A nanobody against a chemoreceptor zinc-binding domain-containing protein

The target is a chemoreceptor zinc-binding domain-containing protein from Cytophagales; the chain used here may be one domain of it.

Target sequence: MSNELKQDFETATVKHLLFKSKLRSFLHGSNTDEAPIRDPEVCLLGQWIRNHGLPVYGQLRETQQLDRQHRLVHQVASRLMDLKLAGRSEEALAGFAEIEAVSEKIVLLLQTMQQKLRNGA

Starting nanobody sequence: QVQLVESGGGLVQAGGSLRLSCVVSGSVSSNNITGWYRQAPGKQRELVAAITSTGGTLYVDSVKGRFTISKDNAKKTVYLQMNSLKPEDTADYFCNLMYIDNPSKRVWGQGTQVTVSS

Backbone model:
């Protein structure tokens, strides 16, 4: 079993957790840089998907699904951040449930990709 | 039933060091991520560092070069070595375990307080 493959996908998962932590902090009023939360190209997981995931693992259907779910989670995040800035904080915080739902799919897609690549090696 | 117990917090002067320990008890699947989070008064809990089952690590920028996460599988313990401590590191520090195959199920410890005096 390749430890490098497992480490790569586990590290990608942690990059997503960092995104969630930053978004949660912003929605609760912390002065956090918006760009990594709004822009999938600045997000660490987004960079991994573009520079590594799609070029190397793009043959898997799950890689394409991951890219779509990742873009979706940033769209939701940006909407919640706009609500927060418009003074609609309660509505923004209630919307975090959608972030959690998409995030669960992202993490499970990363796990599925890892398992398929390990078994297909 | 998985339990996490943190220890090693305390009062330290700026520039000092502390090592936090998170002892994991119970049956834990091998496919997990252990993280250290912190929560300063009046703020939300934030990720500080994480370590994967294969030893991969990630740190937030504010602690890179100062903090090191590690683990001892024989002792079922995850450590956070905190060097060059600053007053802004003052917080309750929490250990967290996330199961990759079921990411909505997370286990938290009760926390250990770190206070850094100037």
């Amino acid at each position: 079993m390749s430890n490098e493959l497992k480490q790569d996908f586990e590290t990608a998962t942690v990059k997503h957790l960092l995104f969630k932590s930053k978004l949660r902090s912003f929605l609760h009023g912390s002065n956090t840089d918006e760009a990594p939360i709004r822009d999938p190209e600045v997000c660490l997981l987004g960079q991994w998907i573009r520079n590594h995931g799609l070029p190397v693992y793009g043959q898997l259907r799950e890689t394409q699904q991951l890219d779509r779910q990742h873009r979706l989670v940033h769209q939701v995040a940006s909407r919640l951040m706009d609500l927060k800035l418009a003074g609609r904080s309660e509505e923004a915080l209630a919307g975090f449930a959608e972030i959690e739902a998409v995030s669960e799919k992202i993490v499970l897609l990363l796990q599925t990709m890892q398992q398929k690549l390990r078994n297909g090696a | 039933q998985v339990q996490l117990v943190e220890s090693g917090g305390g009062l330290v002067q700026a520039g000092g060091s502390l090592r936090l320990s998170c002892v994991v008890s119970g049956s834990v699947s091998s496919n997990n991520i252990t993280g250290w989070y912190r929560q300063a008064p009046g703020k939300q809990r934030e990720l500080v560092a994480a370590i994967t089952s294969t030893g991969g690590t990630l740190y937030v920028d504010s602690v890179k070069g100062r903090f090191t996460i590690s683990k001892d599988n024989a002792k079922k313990t995850v450590y956070l070595q905190m060097n060059s401590l600053k007053p802004e590191d003052t917080a309750d520090y929490f250990c967290n375990l996330m199961y990759i195959d079921n990411p909505s199920k997370r286990v938290w410890g009760q926390g250990t307080q770190v206070t850094v005096s100037s």

Every structure and every verdict on binding below is computed from a model, not measured.

If we introduce three mutations together into the starting nanobody, which serves as the first parent sequence, namely arginine in place of Ser30 in CDR1, glycine in place of Ala50 in CDR2 and serine in place of Asp101 in CDR3 (counting residues sequentially along the chain), what we will see is looser predicted binding. The model does not place the nanobody on the target with confidence either before or after the change. No contact can therefore be named to explain the loss, and it cannot be assigned to any one of the three. The parent sequence stays as it was.

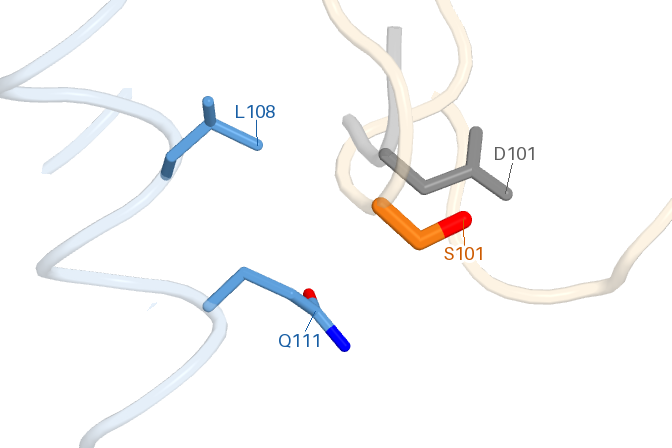
Close-up of serine in place of Asp101, with the old side chain in gray, the new one in orange and the target's Leu108 and Gln111 in blue. Throughout, dashed lines are the polar contacts of just the one model drawn; a bond that most other predictions lack is treated as absent in the text.

When tyrosine in place of Ile100, in CDR3, is applied to the same parent sequence, predicted binding to the target should persist about unchanged. Tyrosine is larger than isoleucine and brings an aromatic ring and a hydroxyl group, but neither version has a trustworthy placement. The contacts cannot say why so different a side chain makes so little difference. The parent sequence is kept.

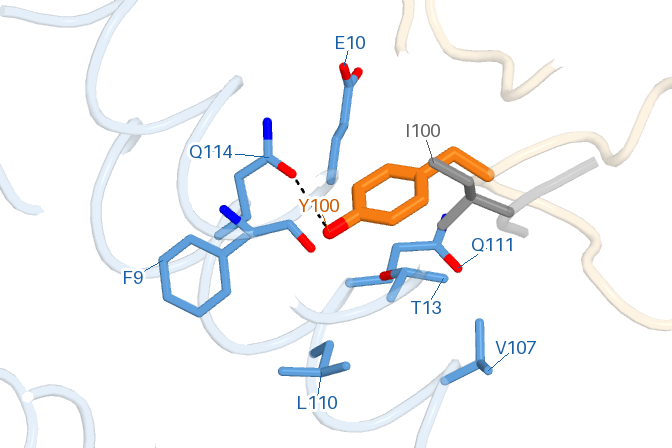
Close-up of tyrosine in place of Ile100, with the target's Phe9, Glu10, Thr13, Val107, Leu110, Gln111 and Gln114 drawn.

The mutant with asparagine in place of Ser53, in CDR2, is expected to bind the target much as the parent sequence does. Both side chains are small to medium in size, polar and uncharged, so the change is chemically mild. Without a confident placement for either, that similarity is only a plausible reason for the result. The parent sequence is again unchanged.

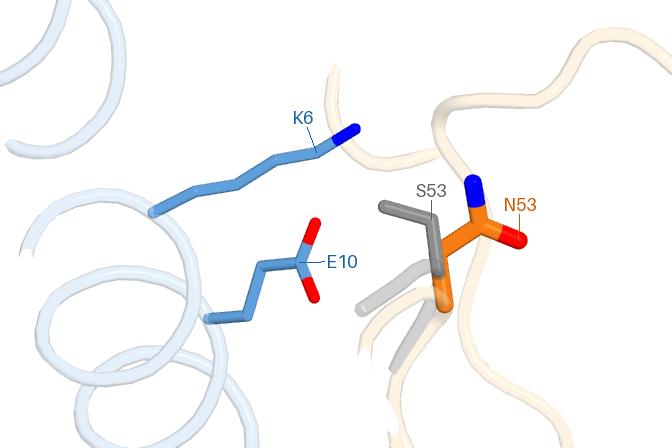
Close-up of asparagine in place of Ser53, with the target's Lys6 and Glu10 drawn.

Given glycine in place of Ser30 in CDR1, glycine in place of Thr52 in CDR2 and phenylalanine in place of Asp101 in CDR3, the model would expect binding that is essentially unaltered. Two side chains are removed and a charged one gives way to a large aromatic one, yet the nanobody still has no dependable position on the target. Opposing effects could be hidden in the sum, and the contacts cannot reveal them. The parent sequence remains in place.

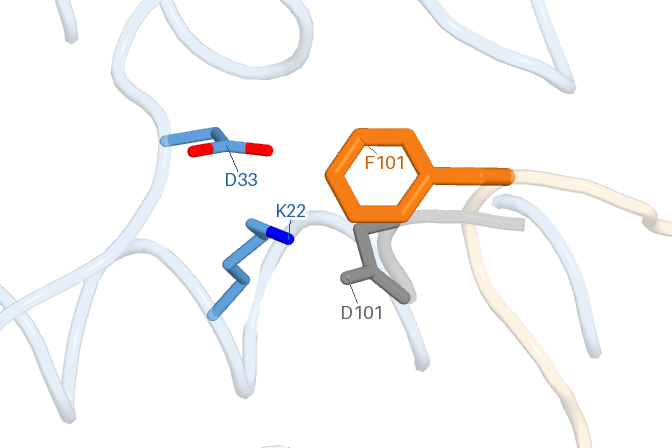
Close-up of phenylalanine in place of Asp101, the old binder laid onto the new pose, with the target's Lys22 and Asp33 drawn.

With leucine in place of Ile100 in place, predicted binding rises by a wide margin. A confident arrangement now appears, in which the binder's Leu100 rests against the target's Glu10 and Thr13. Leucine and isoleucine are equally large and both nonpolar, differing only in where they branch, so the likely inference is that the shape of the side chain matters here. Because the old residue had no reliable contacts, the comparison cannot go further. This variant becomes the new parent sequence.

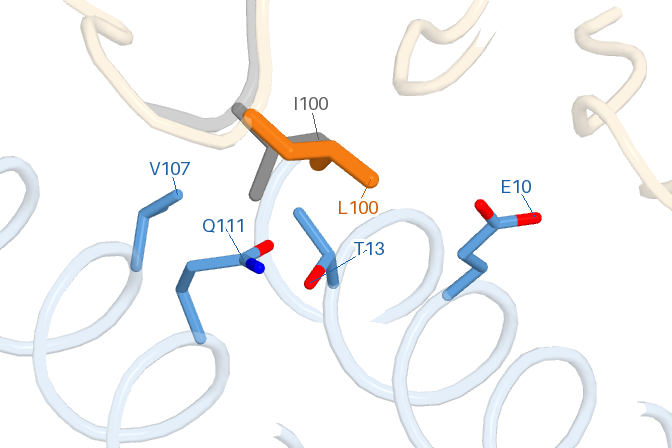
Close-up of leucine in place of Ile100, with the target's Glu10, Thr13, Val107 and Gln111 drawn.

If we introduce serine in place of Thr54 in CDR2, together with phenylalanine in place of Met98 and asparagine in place of Asp101 in CDR3, what we will see is much looser predicted binding. Ser54 keeps threonine's contacts with the target's Lys6 and Gln7 and its hydrogen bonds to Glu10, and its backbone adds one to Gln7. Phe98 still meets Leu17 and also reaches Thr13. Asn101 keeps a light touch on Gln111 but gives up the one on Leu108, and the binder's Pro103 also comes away from Leu108. That lost nonpolar contact may contribute, but it seems too little to explain so large a drop, and the three mutations cannot be separated. The parent sequence is retained.

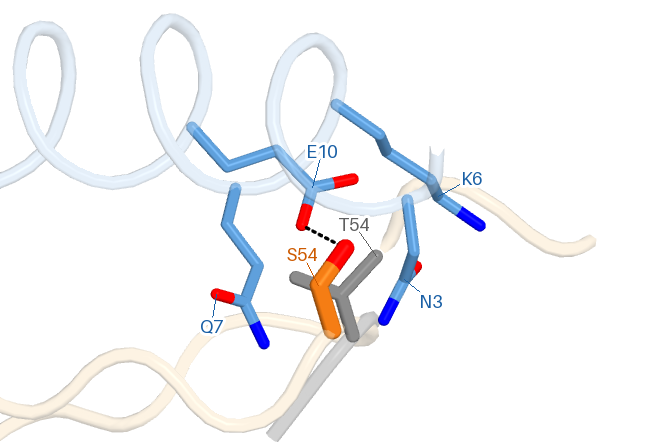
Close-up of serine in place of Thr54, with the target's Asn3, Lys6, Gln7 and Glu10 drawn.

When phenylalanine in place of Asp101, in CDR3, is applied alone, predicted binding to the target should weaken greatly. In the parent sequence Asp101 only grazes the target's Leu108 and Gln111. With phenylalanine there, the model no longer finds a placement it can trust. One inference is that this parent sequence has no ready space for so bulky a ring, though without a settled structure this stays uncertain. The mutation is not carried forward.

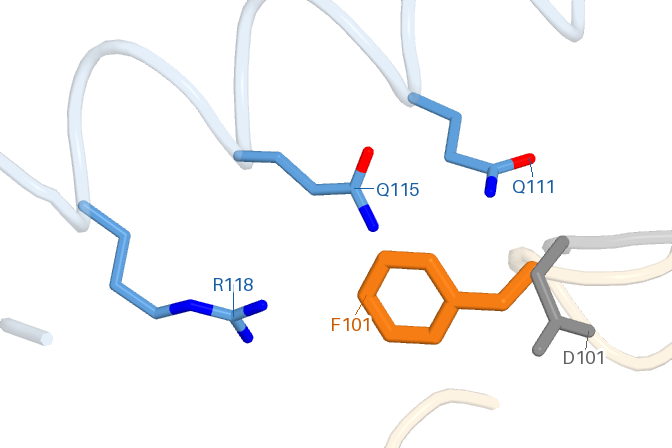
Close-up of phenylalanine in place of Asp101, with the target's Gln111, Gln115 and Arg118 drawn.

The mutant with aspartate in place of Ser30, in CDR1, is expected to bind the target about as the parent sequence does. Ser30 has only a light contact with the target's Lys6, and Asp30 has no lasting contact at all. Elsewhere, the binder's Gln44 loses a hydrogen bond to His28. Opposite charges on Asp30 and Lys6 might suggest a gain, but no salt bridge forms in the model, which fits the level result. The parent sequence stays.

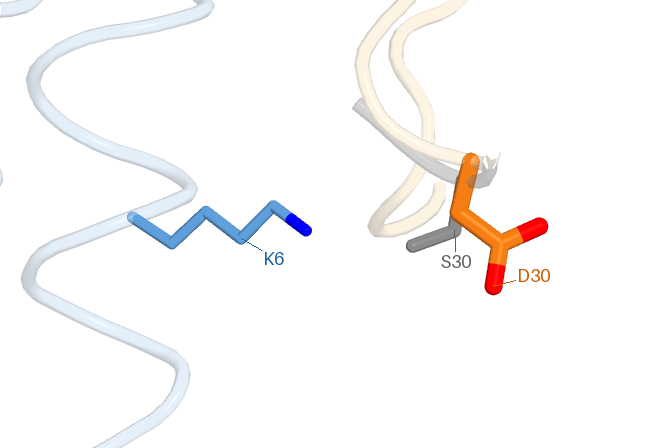
Close-up of aspartate in place of Ser30, with the target's Lys6 drawn.

Given valine in place of Gly56, in CDR2, the model would expect binding that is greatly improved. Gly56 has no side chain to offer and no stable contact, whereas Val56 lies against the target's Gln7 and Thr11. Around it, the binder's Leu47 gains contact with Ser21, Thr54 with Glu10 and Leu58 with Leu17. In exchange, Ile33 leaves Val14, Gln44 loses its hydrogen bond to His28, and the backbone of Leu47 loses one to Ser21. The likely reason for the gain is that a compact nonpolar side chain now covers a surface glycine left bare. This variant is the new parent sequence.

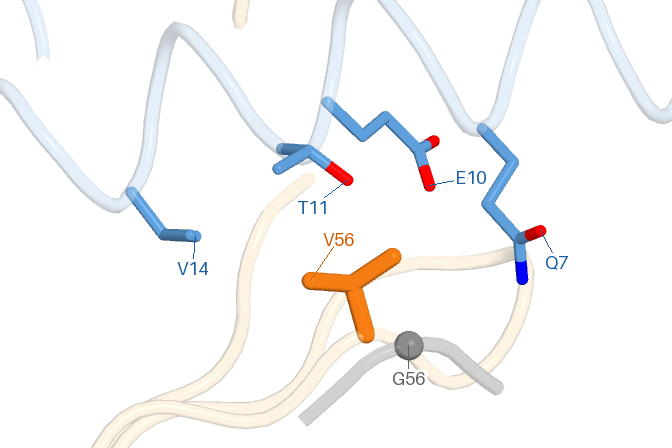
Close-up of valine in place of Gly56, with the target's Gln7, Glu10, Thr11 and Val14 drawn.

With serine in place of Thr54, in CDR2, predicted binding stays about level. Thr54 touches the target's Lys6, Gln7 and Glu10, while Ser54, one methyl group smaller, touches only Lys6. All the hydrogen bonds survive: those from the backbone to Gln7 and Glu10, and the one from the side chain to Glu10. Nearby, Val56 gains contact with Glu10 as Leu58 loses Leu17. The retained hydrogen bonds probably account for the small effect. The parent sequence is kept.

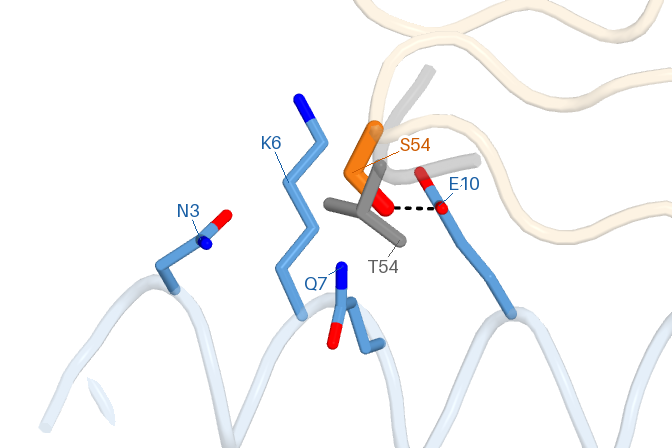
Close-up of serine in place of Thr54, with the target's Asn3, Lys6, Gln7 and Glu10 drawn.

If we introduce alanine in place of Leu58 and leucine in place of Tyr59, both in CDR2, along with phenylalanine in place of Asp101 in CDR3, what we will see is tighter predicted binding. Leu58 lies against the target's Val14, Leu17 and Leu18; the smaller Ala58 keeps Val14 and Leu18. Residue 59 makes the same slight contact with Leu18 before and after. Asp101 merely brushes Leu108, but Phe101 settles against Gln111 and Gln115. The backbone of Ser30 also gains a hydrogen bond to Lys6, Leu47 reaches Leu17, and Leu100 reaches Gln111. The large aromatic ring plausibly adds contact area, but the three mutations came together and none can claim the gain. This variant becomes the new parent sequence.

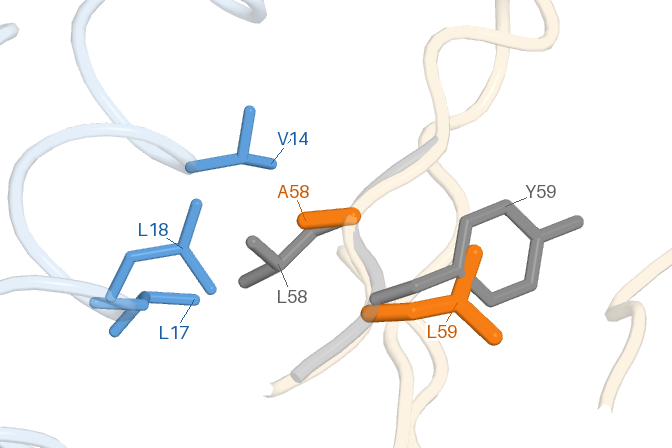
Close-up of alanine in place of Leu58 and leucine in place of Tyr59, with the target's Val14, Leu17 and Leu18 drawn.

When threonine in place of Ser30 and aspartate in place of Asn31, both in CDR1, are applied with methionine in place of Leu100 in CDR3, predicted binding to the target should weaken greatly. Ser30 hydrogen-bonds to Lys6 through both backbone and side chain; Thr30 only grazes it. Asn31 lightly touches Lys6 and Gln111, whereas Asp31 forms a salt bridge with Lys6 but sits near the target's Glu10, which is also negative. Met100 keeps Gln111 and adds Thr13. Repulsion from Glu10 may offset the salt bridge, though the share of each mutation is unknown. The parent sequence is retained.

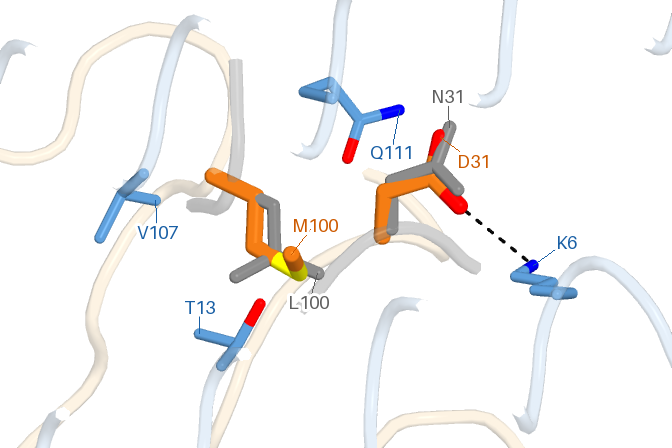
Close-up of methionine in place of Leu100 and aspartate in place of Asn31, with the target's Lys6, Thr13, Val107 and Gln111 drawn.

The mutant with aspartate in place of Ser30, in CDR1, is expected to bind the target about as well as the parent sequence. The side-chain hydrogen bond to Lys6 disappears, but the one made by the binder's backbone remains. That surviving bond may be why the exchange costs so little. The parent sequence does not change.

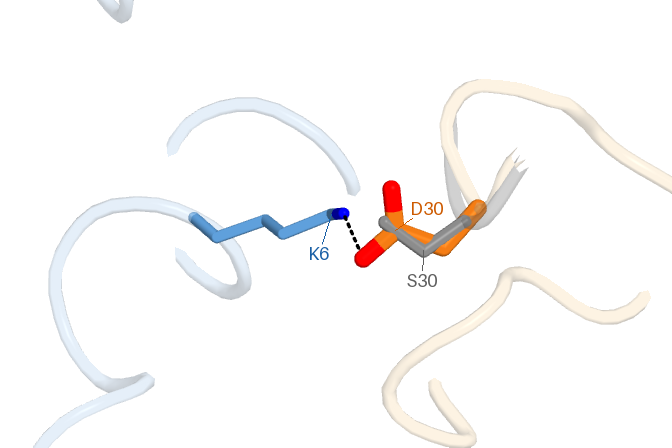
Close-up of aspartate in place of Ser30, with the target's Lys6 drawn.

Given serine in place of Leu100, in CDR3, the model would expect binding that is greatly diminished. Leu100 lies against the target's Gln111; Ser100 has only a backbone hydrogen bond to it. Asn31 gains a hydrogen bond to Gln114 and Met98 a contact with Val107, but Ser30 loses its side-chain bond to Lys6, Val56 leaves Thr11 and Ala58 leaves Val14. A small polar side chain probably cannot replace the nonpolar bulk of leucine. The mutation is set aside.

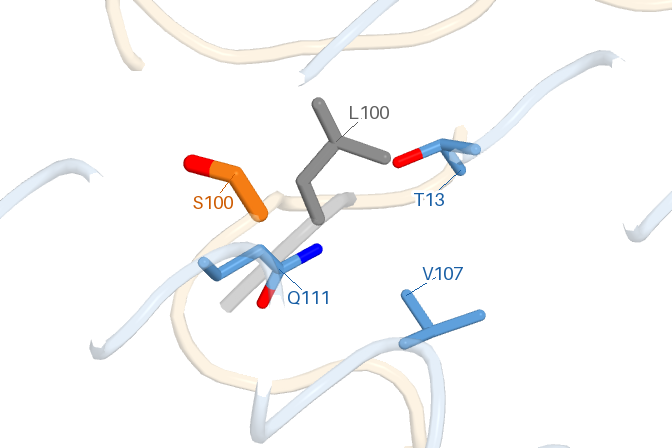
Close-up of serine in place of Leu100, with the target's Thr13, Val107 and Gln111 drawn.

With serine in place of Thr54, in CDR2, now in the current parent sequence, predicted binding stays about level. Contacts with Lys6 and Glu10 through the missing methyl group's side of the exchange are reduced, leaving Ser54 against Gln7. Both hydrogen bonds to Glu10 persist, from backbone and side chain, and the backbone gains one to Gln7. Preserved hydrogen bonding again offers a plausible explanation. The parent sequence is kept.

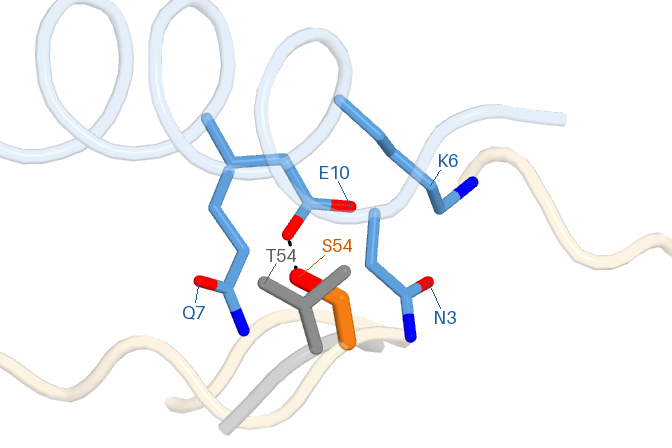
Close-up of serine in place of Thr54, with the target's Asn3, Lys6, Gln7 and Glu10 drawn.

If we introduce tyrosine in place of Ser53, in CDR2, what we will see is looser predicted binding. The side chain of Ser53 hydrogen-bonds to the target's Lys6 and Glu10. Tyr53 lies against Lys6 but makes neither bond, although the binder's Asn31 gains one to Lys6. The larger aromatic side chain seems a poor exchange for two polar contacts with charged residues. The parent sequence stays.

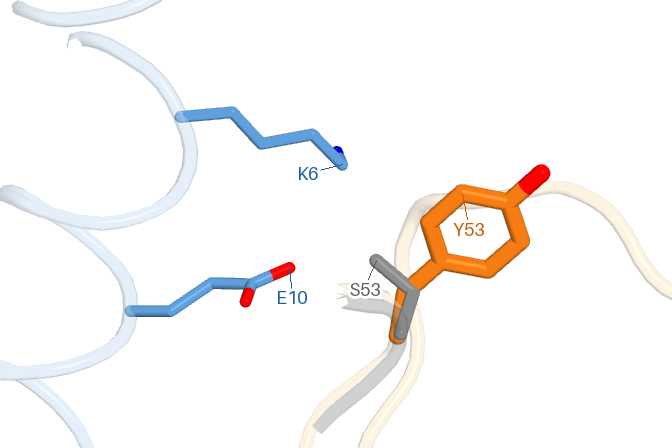
Close-up of tyrosine in place of Ser53, with the target's Lys6 and Glu10 drawn.

When leucine in place of Val56, in CDR2, is applied, predicted binding to the target should weaken greatly. Val56 touches Gln7 and Thr11, and Leu56 only Thr11. Asn31 gains contact with Lys6 and a hydrogen bond to Gln114, and Gln44 gains one to Arg24. Against this, Ile33 leaves Leu17, Gln44 leaves His28 and Leu47 leaves Ser21. Leucine is just as nonpolar but one carbon larger, so the extra size may be what disturbs the fit. The mutation is not kept.

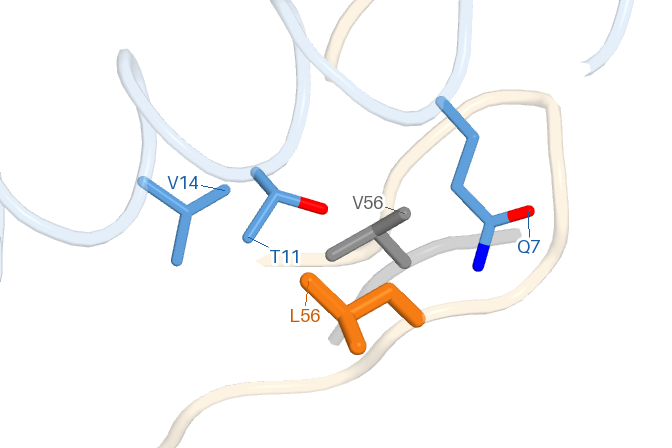
Close-up of leucine in place of Val56, with the target's Gln7, Thr11 and Val14 drawn.

The mutant with asparagine in place of Ser53 and tyrosine in place of Val56, both in CDR2, and glutamate in place of Pro103 in CDR3, is expected to bind the target far less avidly than the parent sequence. The whole nanobody shifts on the target. Ser53's side-chain bonds to Lys6 and Glu10 give way to a backbone bond to Glu10, and residue 56 trades Gln7 for Val14 while keeping Thr11. Pro103 lies against Glu104, Val107 and Leu108; Glu103 only brushes Gln115. Ile33 moves from Leu17 to Val14 and Leu100 gains Glu10, while Ala58 loses Val14 and Met98 loses Leu17. A negative charge suits a surface containing Glu104 poorly, which may contribute, but the three effects cannot be told apart. The parent sequence remains.

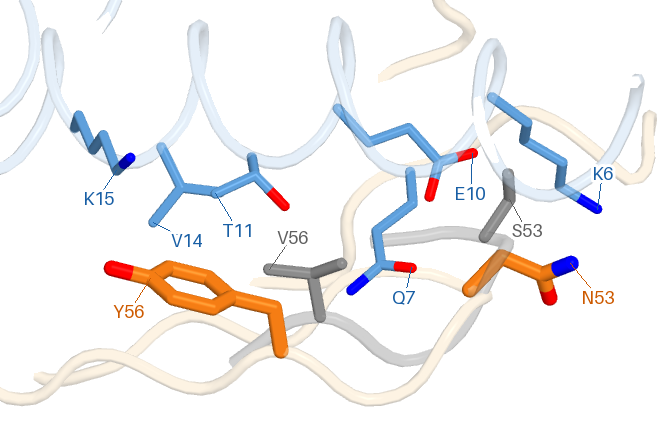
Close-up of tyrosine in place of Val56 and asparagine in place of Ser53, with the target's Lys6, Gln7, Glu10, Thr11, Val14 and Lys15 drawn.

Given tyrosine in place of both Ser30 and Asn31 in CDR1, and histidine in place of Ser104 in CDR3, the model would expect binding that is greatly diminished. Ser30 loses both hydrogen bonds to Lys6, leaving Tyr30 with a slight touch, and Tyr31 has no stable contact where Asn31 grazed Lys6 and Gln111. Ser104 hydrogen-bonds to the target's Glu104; His104 barely reaches it. Pro103 also leaves Glu104, while the backbone of Leu100 gains a bond to Gln111. Lost polar contacts are a likely cause, though not one that can be pinned to a single mutation. The parent sequence is unchanged.

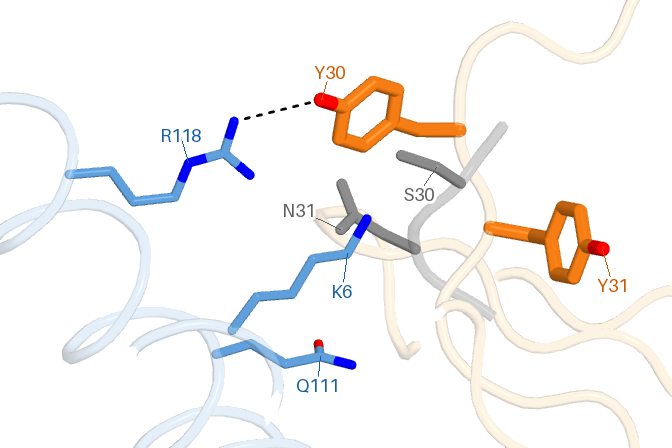
Close-up of tyrosine in place of Asn31 and of Ser30, with the target's Lys6, Gln111 and Arg118 drawn.

The best design overall is therefore the parent sequence that carries Val56, Ala58, Leu59, Leu100 and Phe101. It is predicted to bind far better than the starting nanobody, and its modelled placement is confident.

Final nanobody sequence: QVQLVESGGGLVQAGGSLRLSCVVSGSVSSNNITGWYRQAPGKQRELVAAITSTGVTALVDSVKGRFTISKDNAKKTVYLQMNSLKPEDTADYFCNLMYLFNPSKRVWGQGTQVTVSS

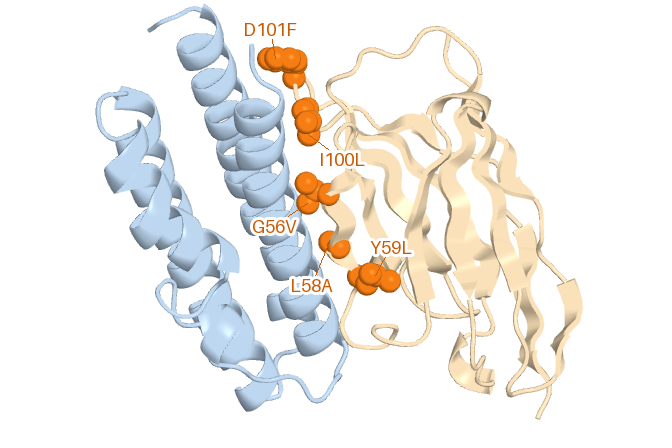
The whole final complex, with the target in pale blue, the binder in pale orange and the side chains that differ from the start as orange spheres.

What this target wants, as far as the predictions go, is a binder that joins snug nonpolar contacts to hydrogen bonds with a few charged residues. The clearest lessons come from positions 56 and 100. At 56 they favor valine: glycine leaves the surface uncovered, leucine is much worse, and tyrosine fails in company with other mutations. At 100 they favor leucine over isoleucine and serine; methionine was tried only in a losing combination.

The polar side of the interface faces the target's Lys6 and Glu10. Small residues able to hydrogen-bond suit it: Ser53, whose replacement by tyrosine is unfavorable, and position 54, where threonine and serine are nearly interchangeable. Thr52 also bonds to Glu10 in the final model. Position 30 tolerates serine or aspartate, while larger residues there appear only in unfavorable combinations. An added negative charge near Glu10 calls for caution.

Nonpolar contacts with the target's Thr13, Val14, Leu17 and Leu18 come from Ile33, Leu47, Ala58 and Met98. Pro103 lies against Glu104, Val107 and Leu108, and Ser104 bonds to Glu104; glutamate at 103 and histidine at 104 each came with a large predicted loss, but never alone. Phenylalanine at 101 depends on its surroundings: unfavorable by itself in an earlier parent sequence, it belongs to a favorable set alongside Ala58 and Leu59. Finally, the binder's Arg106 sits near the target's Lys20, two positive charges together, and no mutation there was tried. The predictions favor keeping the compact nonpolar core and the small polar residues, and avoiding bulk or like charge where the fit is already close.